Interviewer: The target is a DUF3572 domain-containing protein from Alphaproteobacteria: MNNHQAENIAIAALQYIAAHETYFDHFLASSGMEAEQIKHAITTVDFQISILDFICLDESLLLSFCQTAEIEPAEPYKAFQYLSYHN

The starting nanobody, numbered sequentially, is: QVQLQESGGGSVQAGGSLTLSCAASGYTLERSHPGWFRQAPGKENEGVAAIGRGGLFTTYADSVKGRFTISRDNAKDTVYLRMNSLKPEDTAIYYCASVIRERGSFRYKTYWGQGTQVTVSS

Co-folded model of the target and the binder:
């Protein structure tokens, strides 16, 4: 796992969540953000950590995302760990 | 004030077992992503084990996989590291760490305990 891989997984996770209105609304509610603020936050490490935190908490969401992204179910958690401990 | 307090370190012969505890205060463990790290003399700090906030995933360093088990008890705000089949190479200061989202923001912060010494003699 490196920074580029972890960032790519976080961005893909956001795109997946954003495509699913119920999850997107839940993420916004849990984060306290407005949808328009996401454009400015998407490249920040803290936001990337928050997306990975959110997706790793819900097993159904995690598994469906990983299936779509064609990555192992453990990879989003590894990305979360990498970004949290190397930044 | 967030604080992490390790305990359970000590000296043991090779092949023995120890269980480390990390008591968390100033926040609820349920909202965090705890892990264990270690630093042997003359070496860099390395990740040993970590467990997710939801408990879905654990990760282990290759050198400890199958021998160490991380667990969490959210009701007691405590993280455990059960260490079996200890080797002299496991001798290190073990640190508890936790990744916590700061209230009202997207900022995540990593907090560290003071460390507990584990010594494994051959």
């Amino acid at each position: 796992m490196n920074n580029h891989q972890a960032e790519n997984i976080a961005i893909a996770a956001l795109q997946y969540i954003a495509a699913h209105e119920t999850y997107f609304d839940h993420f916004l509610a849990s984060s306290g953000m407005e949808a328009e603020q996401i454009k400015h936050a998407i490249t920040t490490v803290d936001f990337q950590i928050s997306i990975l935190d959110f997706i790793c908490l819900d097993e159904s969401l995690l598994l469906s995302f990983c299936q779509t992204a064609e990555i192992e179910p453990a990879e989003p958690y590894k990305a979360f760990q990498y970004l949290s401990y190397h930044n | 004030q967030v604080q992490l307090q390790e305990s359970g370190g000590g000296s043991v012969q090779a092949g023995g077992s120890l269980t480390l505890s990390c008591a968390a205060s100033g926040y609820t463990l349920e909202r965090s992503h705890p892990g264990w790290f270690r630093q042997a003399p003359g070496k860099e700090n390395e990740g040993v084990a970590a467990i997710g906030r939801g408990g879905l995933f654990t990760t282990y360093a290759d050198s400890v996989k199958g021998r160490f088990t991380i667990s969490r008890d959210n009701a007691k705000d405590t993280v455990y590291l059960r260490m079996n089949s200890l080797k002299p190479e496991d001798t290190a200061i073990y640190y508890c760490a936790s990744v916590i989202r700061e209230r009202g923001s997207f900022r995540y912060k990593t907090y560290w305990g003071q460390g507990t010494q584990v010594t494994v003699s051959s």

Designer: All structures and binding changes here come from computation, not measurement.

Interviewer: The first candidate is L56->N/V99->W. The nanobody's L56, in CDR2, rests against target E59, and V99, in CDR3, against target S84 and Y85. What happens?

Designer: It ranks worse, with no reliable placement on the target, so the start remains the working design. Tryptophan may crowd that spot, but either mutation could be responsible.

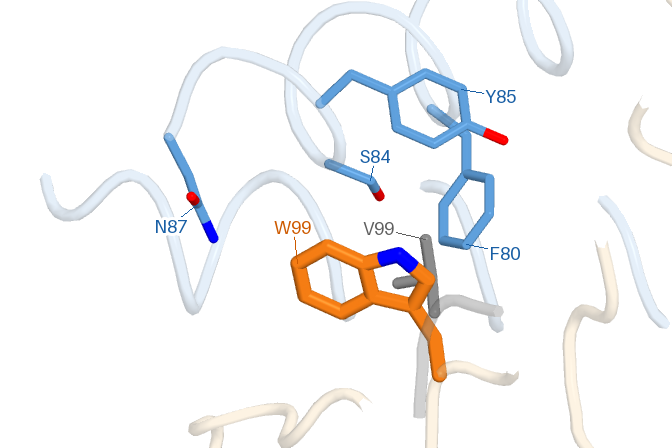
V99->W (old side chain gray, new orange) is shown with target F80, S84, Y85 and N87 in blue. Dashes in these pictures mark polar contacts in a single prediction; a bond that most other predictions lack is treated as absent in the text.

Interviewer: What about G52->N in CDR2? The glycine's backbone hydrogen-bonds to target Y77.

Designer: The modelled interaction gets much stronger, making this the working design. Asparagine keeps that bond, lies against Y77 and hydrogen-bonds to the backbone of target C56. A short polar side chain apparently ties the loop to both helices.

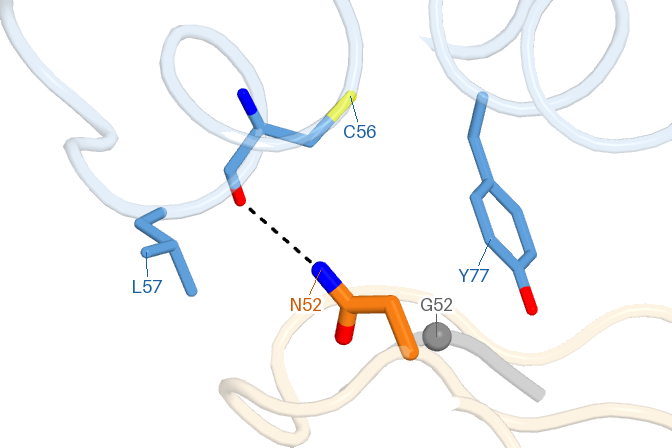
G52->N is shown with target C56, L57 and Y77.

Interviewer: And L56->A/S105->G? The leucine meets target E59, while S105 in CDR3 grazes target M33.

Designer: The predicted effect is negative, so we drop both. Alanine makes no lasting contact, and glycine only brushes target S31. Lost packing on E59 may be the cost, despite a new salt bridge from nanobody R107 to target D46.

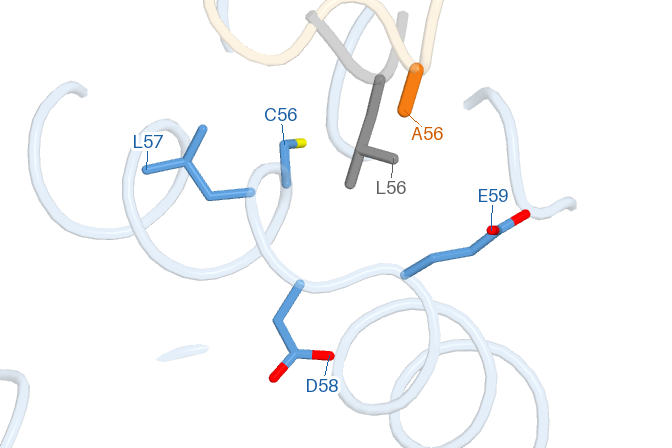
L56->A is shown with target C56, L57, D58 and E59.

Interviewer: Take Y108->M in CDR3. The tyrosine covers target I49, S50 and D53, hydrogen-bonding to D53 and, through its backbone, to D46.

Designer: The calculation disfavors it, and tyrosine stays. Methionine touches target I49, D53 and F80 but loses both hydrogen bonds. This partly polar patch seems to prefer a ring that can also donate a hydrogen bond.

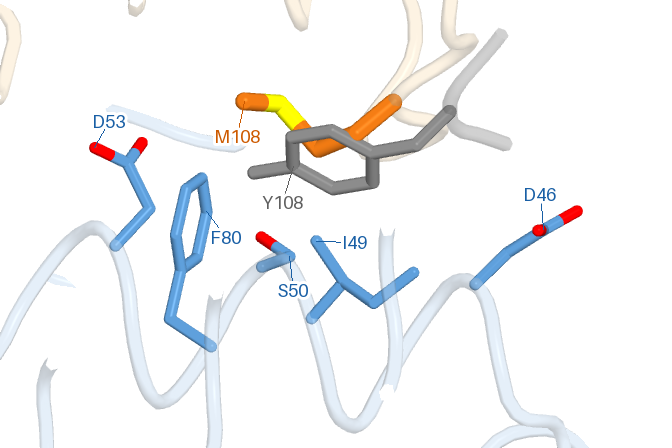
Y108->M is shown with target D46, I49, S50, D53 and F80.

Interviewer: How does R107->K/Y108->W fare? It replaces that same tyrosine and the neighboring arginine, which leans on target D46.

Designer: It ranks better and becomes the working design. Tryptophan spans target D46, I49, S50, D53 and F80, hydrogen-bonding to D46 and S50, while lysine hardly reaches D46. The broader ring is the likely contributor, though the pair isn't separated.

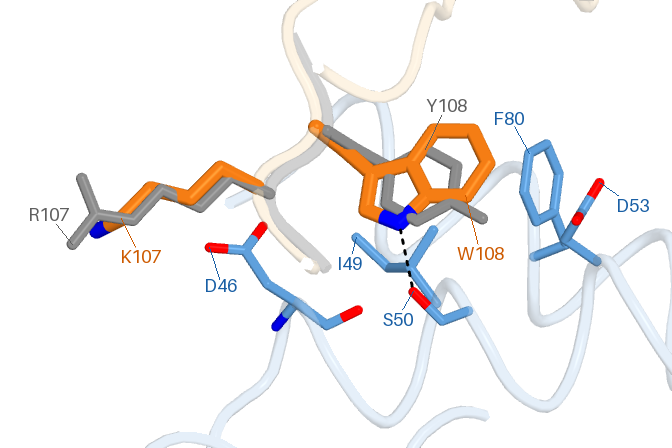
R107->K/Y108->W is shown with target D46, I49, S50, D53 and F80.

Interviewer: Now F57->L/F106->G. In CDR2, F57 sits on target C56, L62 and Y77. In CDR3, F106 contacts target F27, M33, I38, A41, D46, F47 and S50.

Designer: This is predicted to improve binding, and both carry forward. Leucine keeps the same partners, glycine just skims D46, and nanobody K107 settles against D46. The contacts don't explain a gain after so much packing is lost; perhaps glycine relaxes the loop.

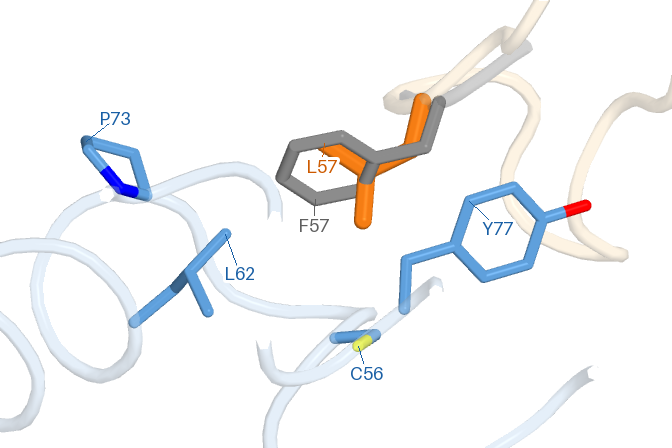
F57->L is shown with target C56, L62, P73 and Y77.

Interviewer: Consider H33->F/I51->V/W108->T. H33 in CDR1 hydrogen-bonds to target D53 and touches F80, the backbone of I51 in CDR2 bonds to target Y77, and W108 covers its broad patch.

Designer: It ranks far worse and is discarded. No dependable complex emerges. Phenylalanine cannot supply histidine's hydrogen bond, and threonine cannot cover what tryptophan does, but I can't apportion blame.

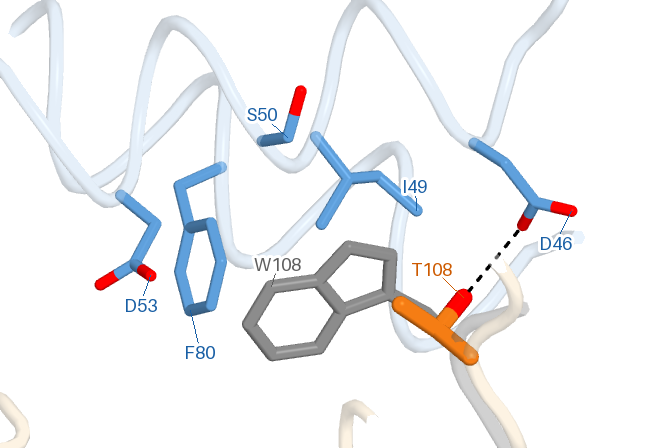
W108->T is shown with target D46, I49, S50, D53 and F80.

Interviewer: What of I51->F/K107->A? I51 has that backbone bond to target Y77, and K107 lies against target D46.

Designer: Predicted binding is essentially unchanged, so the working design stands. The backbone bond survives, and alanine has little contact with D46. Neither original side chain appears essential.

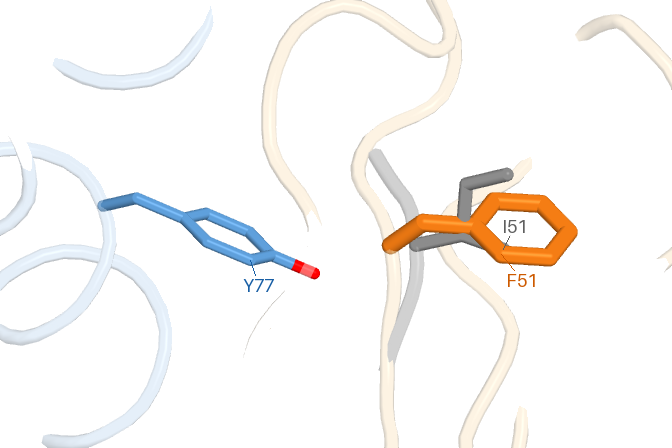
I51->F is shown with target Y77.

Interviewer: And H33->V/V99->Y? The histidine engages target D53 and F80, and the valine nestles among target F80, S84 and Y85.

Designer: The calculation strongly disfavors the pair and finds no convincing pose, so neither stays. Valine cannot bond to D53, and tyrosine, like tryptophan earlier, may be too bulky at 99.

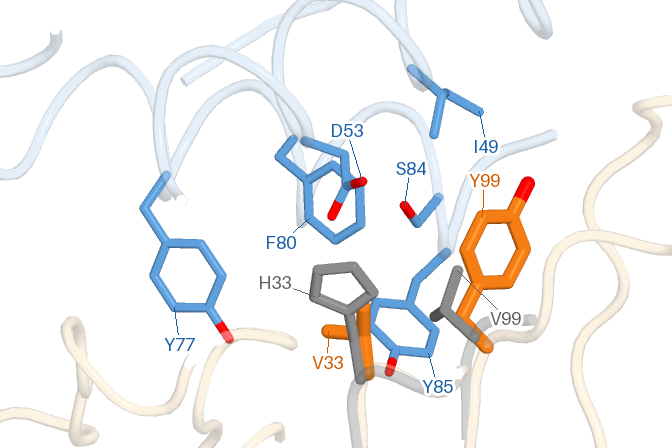
H33->V/V99->Y is shown with target I49, D53, Y77, F80, S84 and Y85.

Interviewer: Suppose it's H33->S/A97->S, changing that histidine and a CDR3 alanine that touches target Y85.

Designer: The modelled interaction weakens, and we keep neither. S33 still touches target F80 but bonds to Y77 instead of D53, while S97 adds a bond to Y85. Nanobody R53 also packs less against D53. The new bonds probably don't repay what is lost at that aspartate.

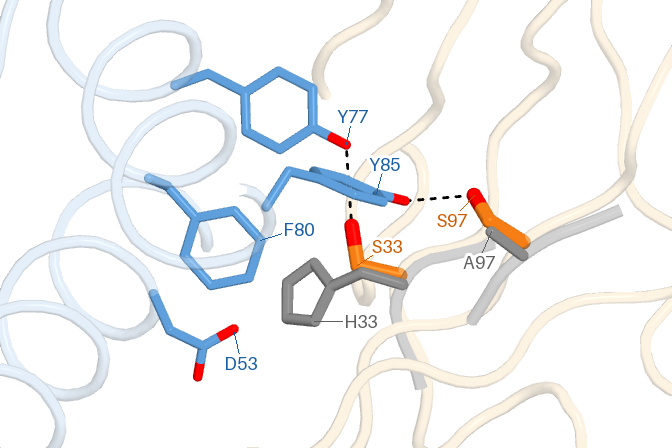
H33->S/A97->S is shown with target D53, Y77, F80 and Y85.

Interviewer: What does R53->A do? This CDR2 arginine forms a salt bridge with target D53 and lies along target L57.

Designer: It is predicted to impair binding, so arginine remains. Alanine loses the bridge and scarcely reaches L57, suggesting that a long, positive side chain suits this spot.

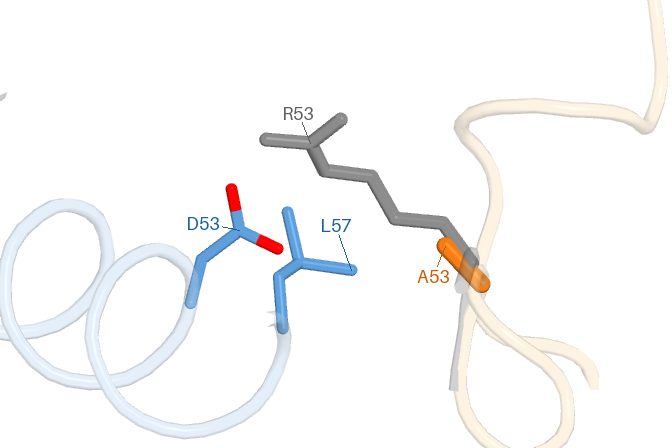
R53->A is shown with target D53 and L57.

Interviewer: Then there's T28->P/E102->D/T110->V. T28 in CDR1 and E102 in CDR3 have no stable target contact. T110 in CDR3 touches target Y85 and bonds to the backbone of target S84.

Designer: The predicted effect is positive, and all three enter the working design. Valine gives up the bond but stays against Y85, and nanobody W108 gains a backbone bond to target N87. A nonpolar neighbor may suit the Y85 ring, although P28 and D102, still without steady contacts, could help through loop shape.

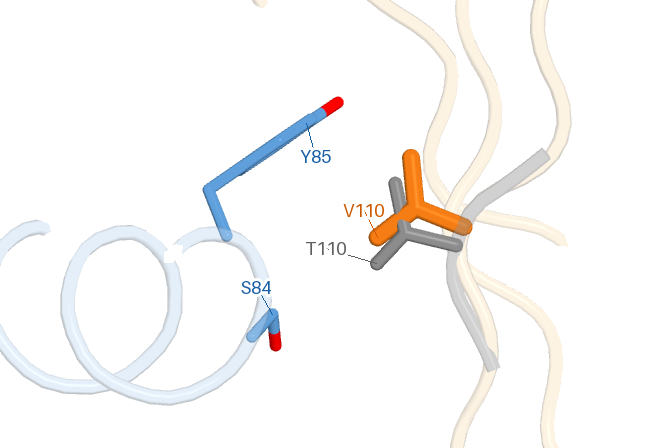
T110->V is shown with target S84 and Y85.

Interviewer: How about I51->Y/N52->L? Both backbones bond to target Y77, and the asparagine also bonds to the backbone of target C56.

Designer: That ranks much worse, with no trustworthy pose, and is set aside. Since phenylalanine was tolerated at 51, I suspect leucine, whose side chain cannot make the C56 bond.

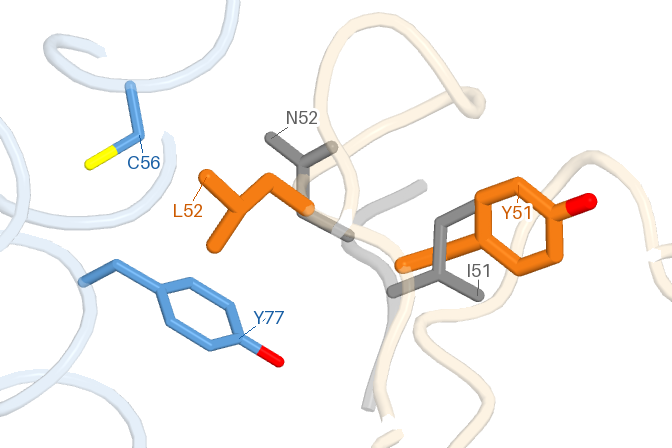
I51->Y/N52->L is shown with target C56 and Y77.

Interviewer: And L57->W, where the nanobody's leucine meets target C56, L62 and Y77?

Designer: It ranks about level, so leucine stays. Tryptophan keeps those partners and reaches target P73 and A74. There seems to be room for more bulk but little reward.

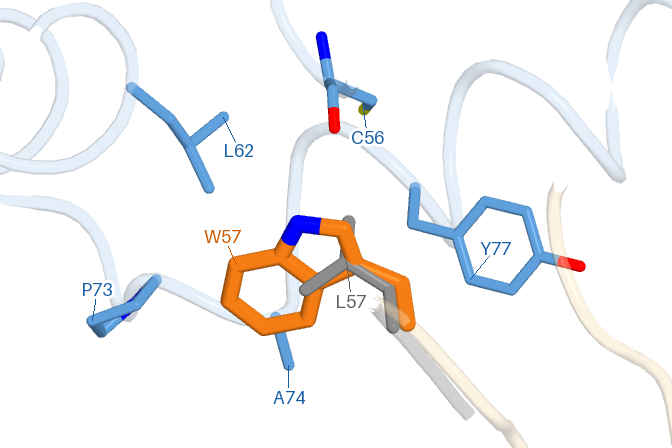
L57->W is shown with target C56, L62, P73, A74 and Y77.

Interviewer: What about L57->K at the same site?

Designer: The modelled interaction gets far weaker, and we reject it. Lysine retains target L62 and Y77 but loses C56, while nanobody V99 loses target F80 and W108 its bond to N87. A charge probably sits poorly on this hydrophobic patch.

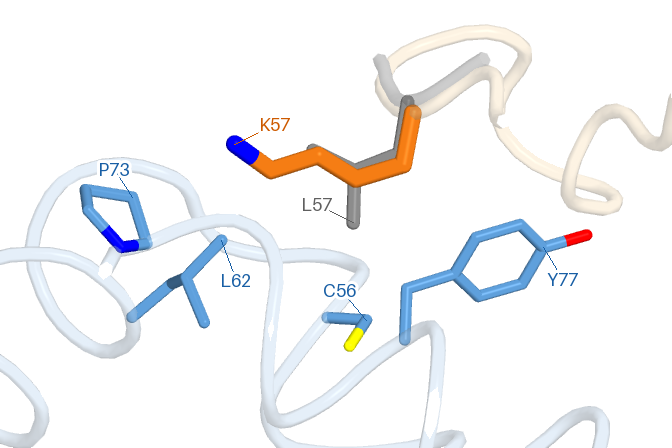
L57->K is shown with target C56, L62, P73 and Y77.

Interviewer: Take N52->W/G54->R in CDR2. The asparagine links target C56 and Y77, and the glycine barely meets target L57.

Designer: The predicted effect is strongly negative, so neither is kept. Tryptophan contacts C56 and Y77 but loses the C56 hydrogen bond, and arginine rests on target L57. Nanobody R53, L56 and W108 all shed contacts, suggesting that added bulk displaces the binder.

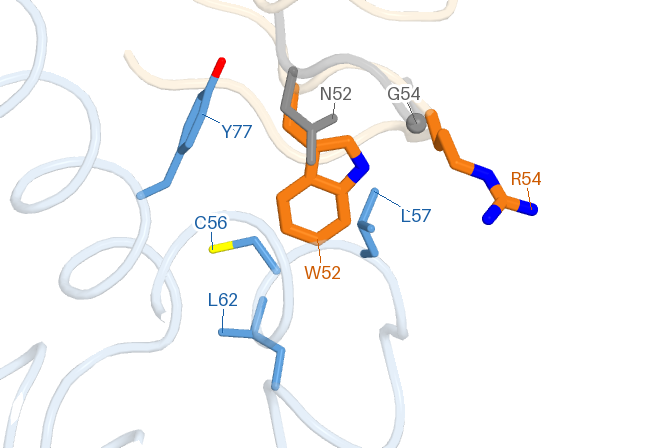
N52->W/G54->R is shown with target C56, L57, L62 and Y77.

Interviewer: And R53->K/L57->G? The arginine pairs with target D53 and touches target L57, while the nanobody's leucine covers target C56, L62 and Y77.

Designer: It is heavily disfavored by the calculation and not retained. Lysine preserves the salt bridge, but glycine only grazes Y77, so the uncovered hydrophobic patch is the likelier cause.

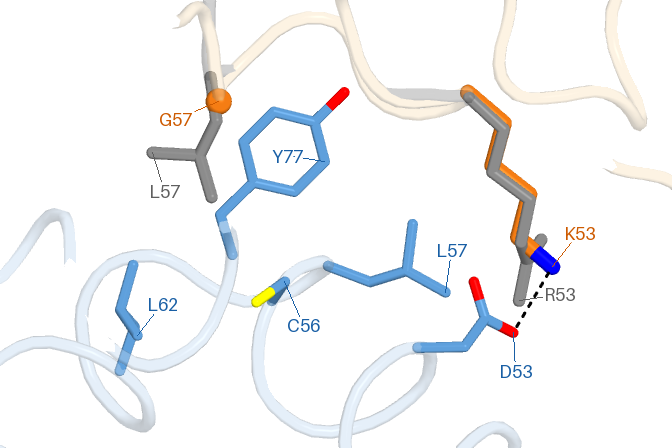
R53->K/L57->G is shown with target D53, C56, L57, L62 and Y77.

Interviewer: Which design comes out best overall?

Designer: The one carrying T28->P/G52->N/F57->L/E102->D/F106->G/R107->K/Y108->W/T110->V. It ranks far better than the start, with a confidently predicted interface: QVQLQESGGGSVQAGGSLTLSCAASGYPLERSHPGWFRQAPGKENEGVAAINRGGLLTTYADSVKGRFTISRDNAKDTVYLRMNSLKPEDTAIYYCASVIRDRGSGKWKVYWGQGTQVTVSS

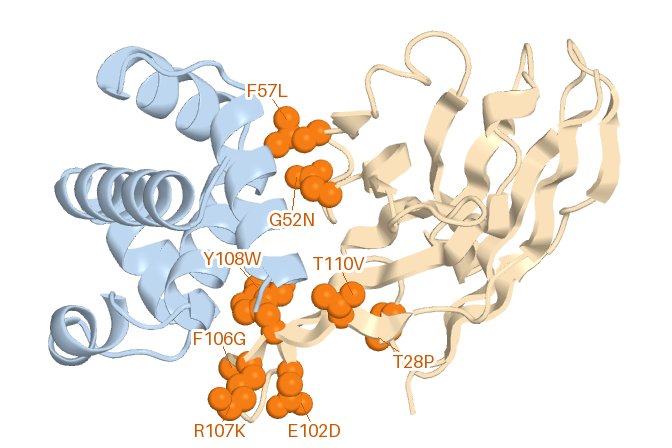
The final complex shows the target in pale blue, the binder in pale orange and the changed side chains as orange spheres.

Interviewer: What does this target want from a binder?

Designer: The predictions favor asparagine at nanobody position 52, linking target C56 and Y77, and a sizeable hydrophobic residue at 57, covering target C56, L62 and Y77. They favor histidine at 33 and a long positive side chain at 53, both facing target D53, plus a hydrogen-bonding aromatic at 108 across target D46, I49, S50, D53 and F80. With less certainty, they favor leucine at 56 against target E59 and compact nonpolar residues at 97, 99 and 110 around target Y85, which framework F37 and W112 also contact.

They argue against charge at 57, alanine at 53 and methionine at 108. Judging from combined mutations, they also discourage glycine at 57, replacing H33, and bulky hydrophobic residues at 52 or 99.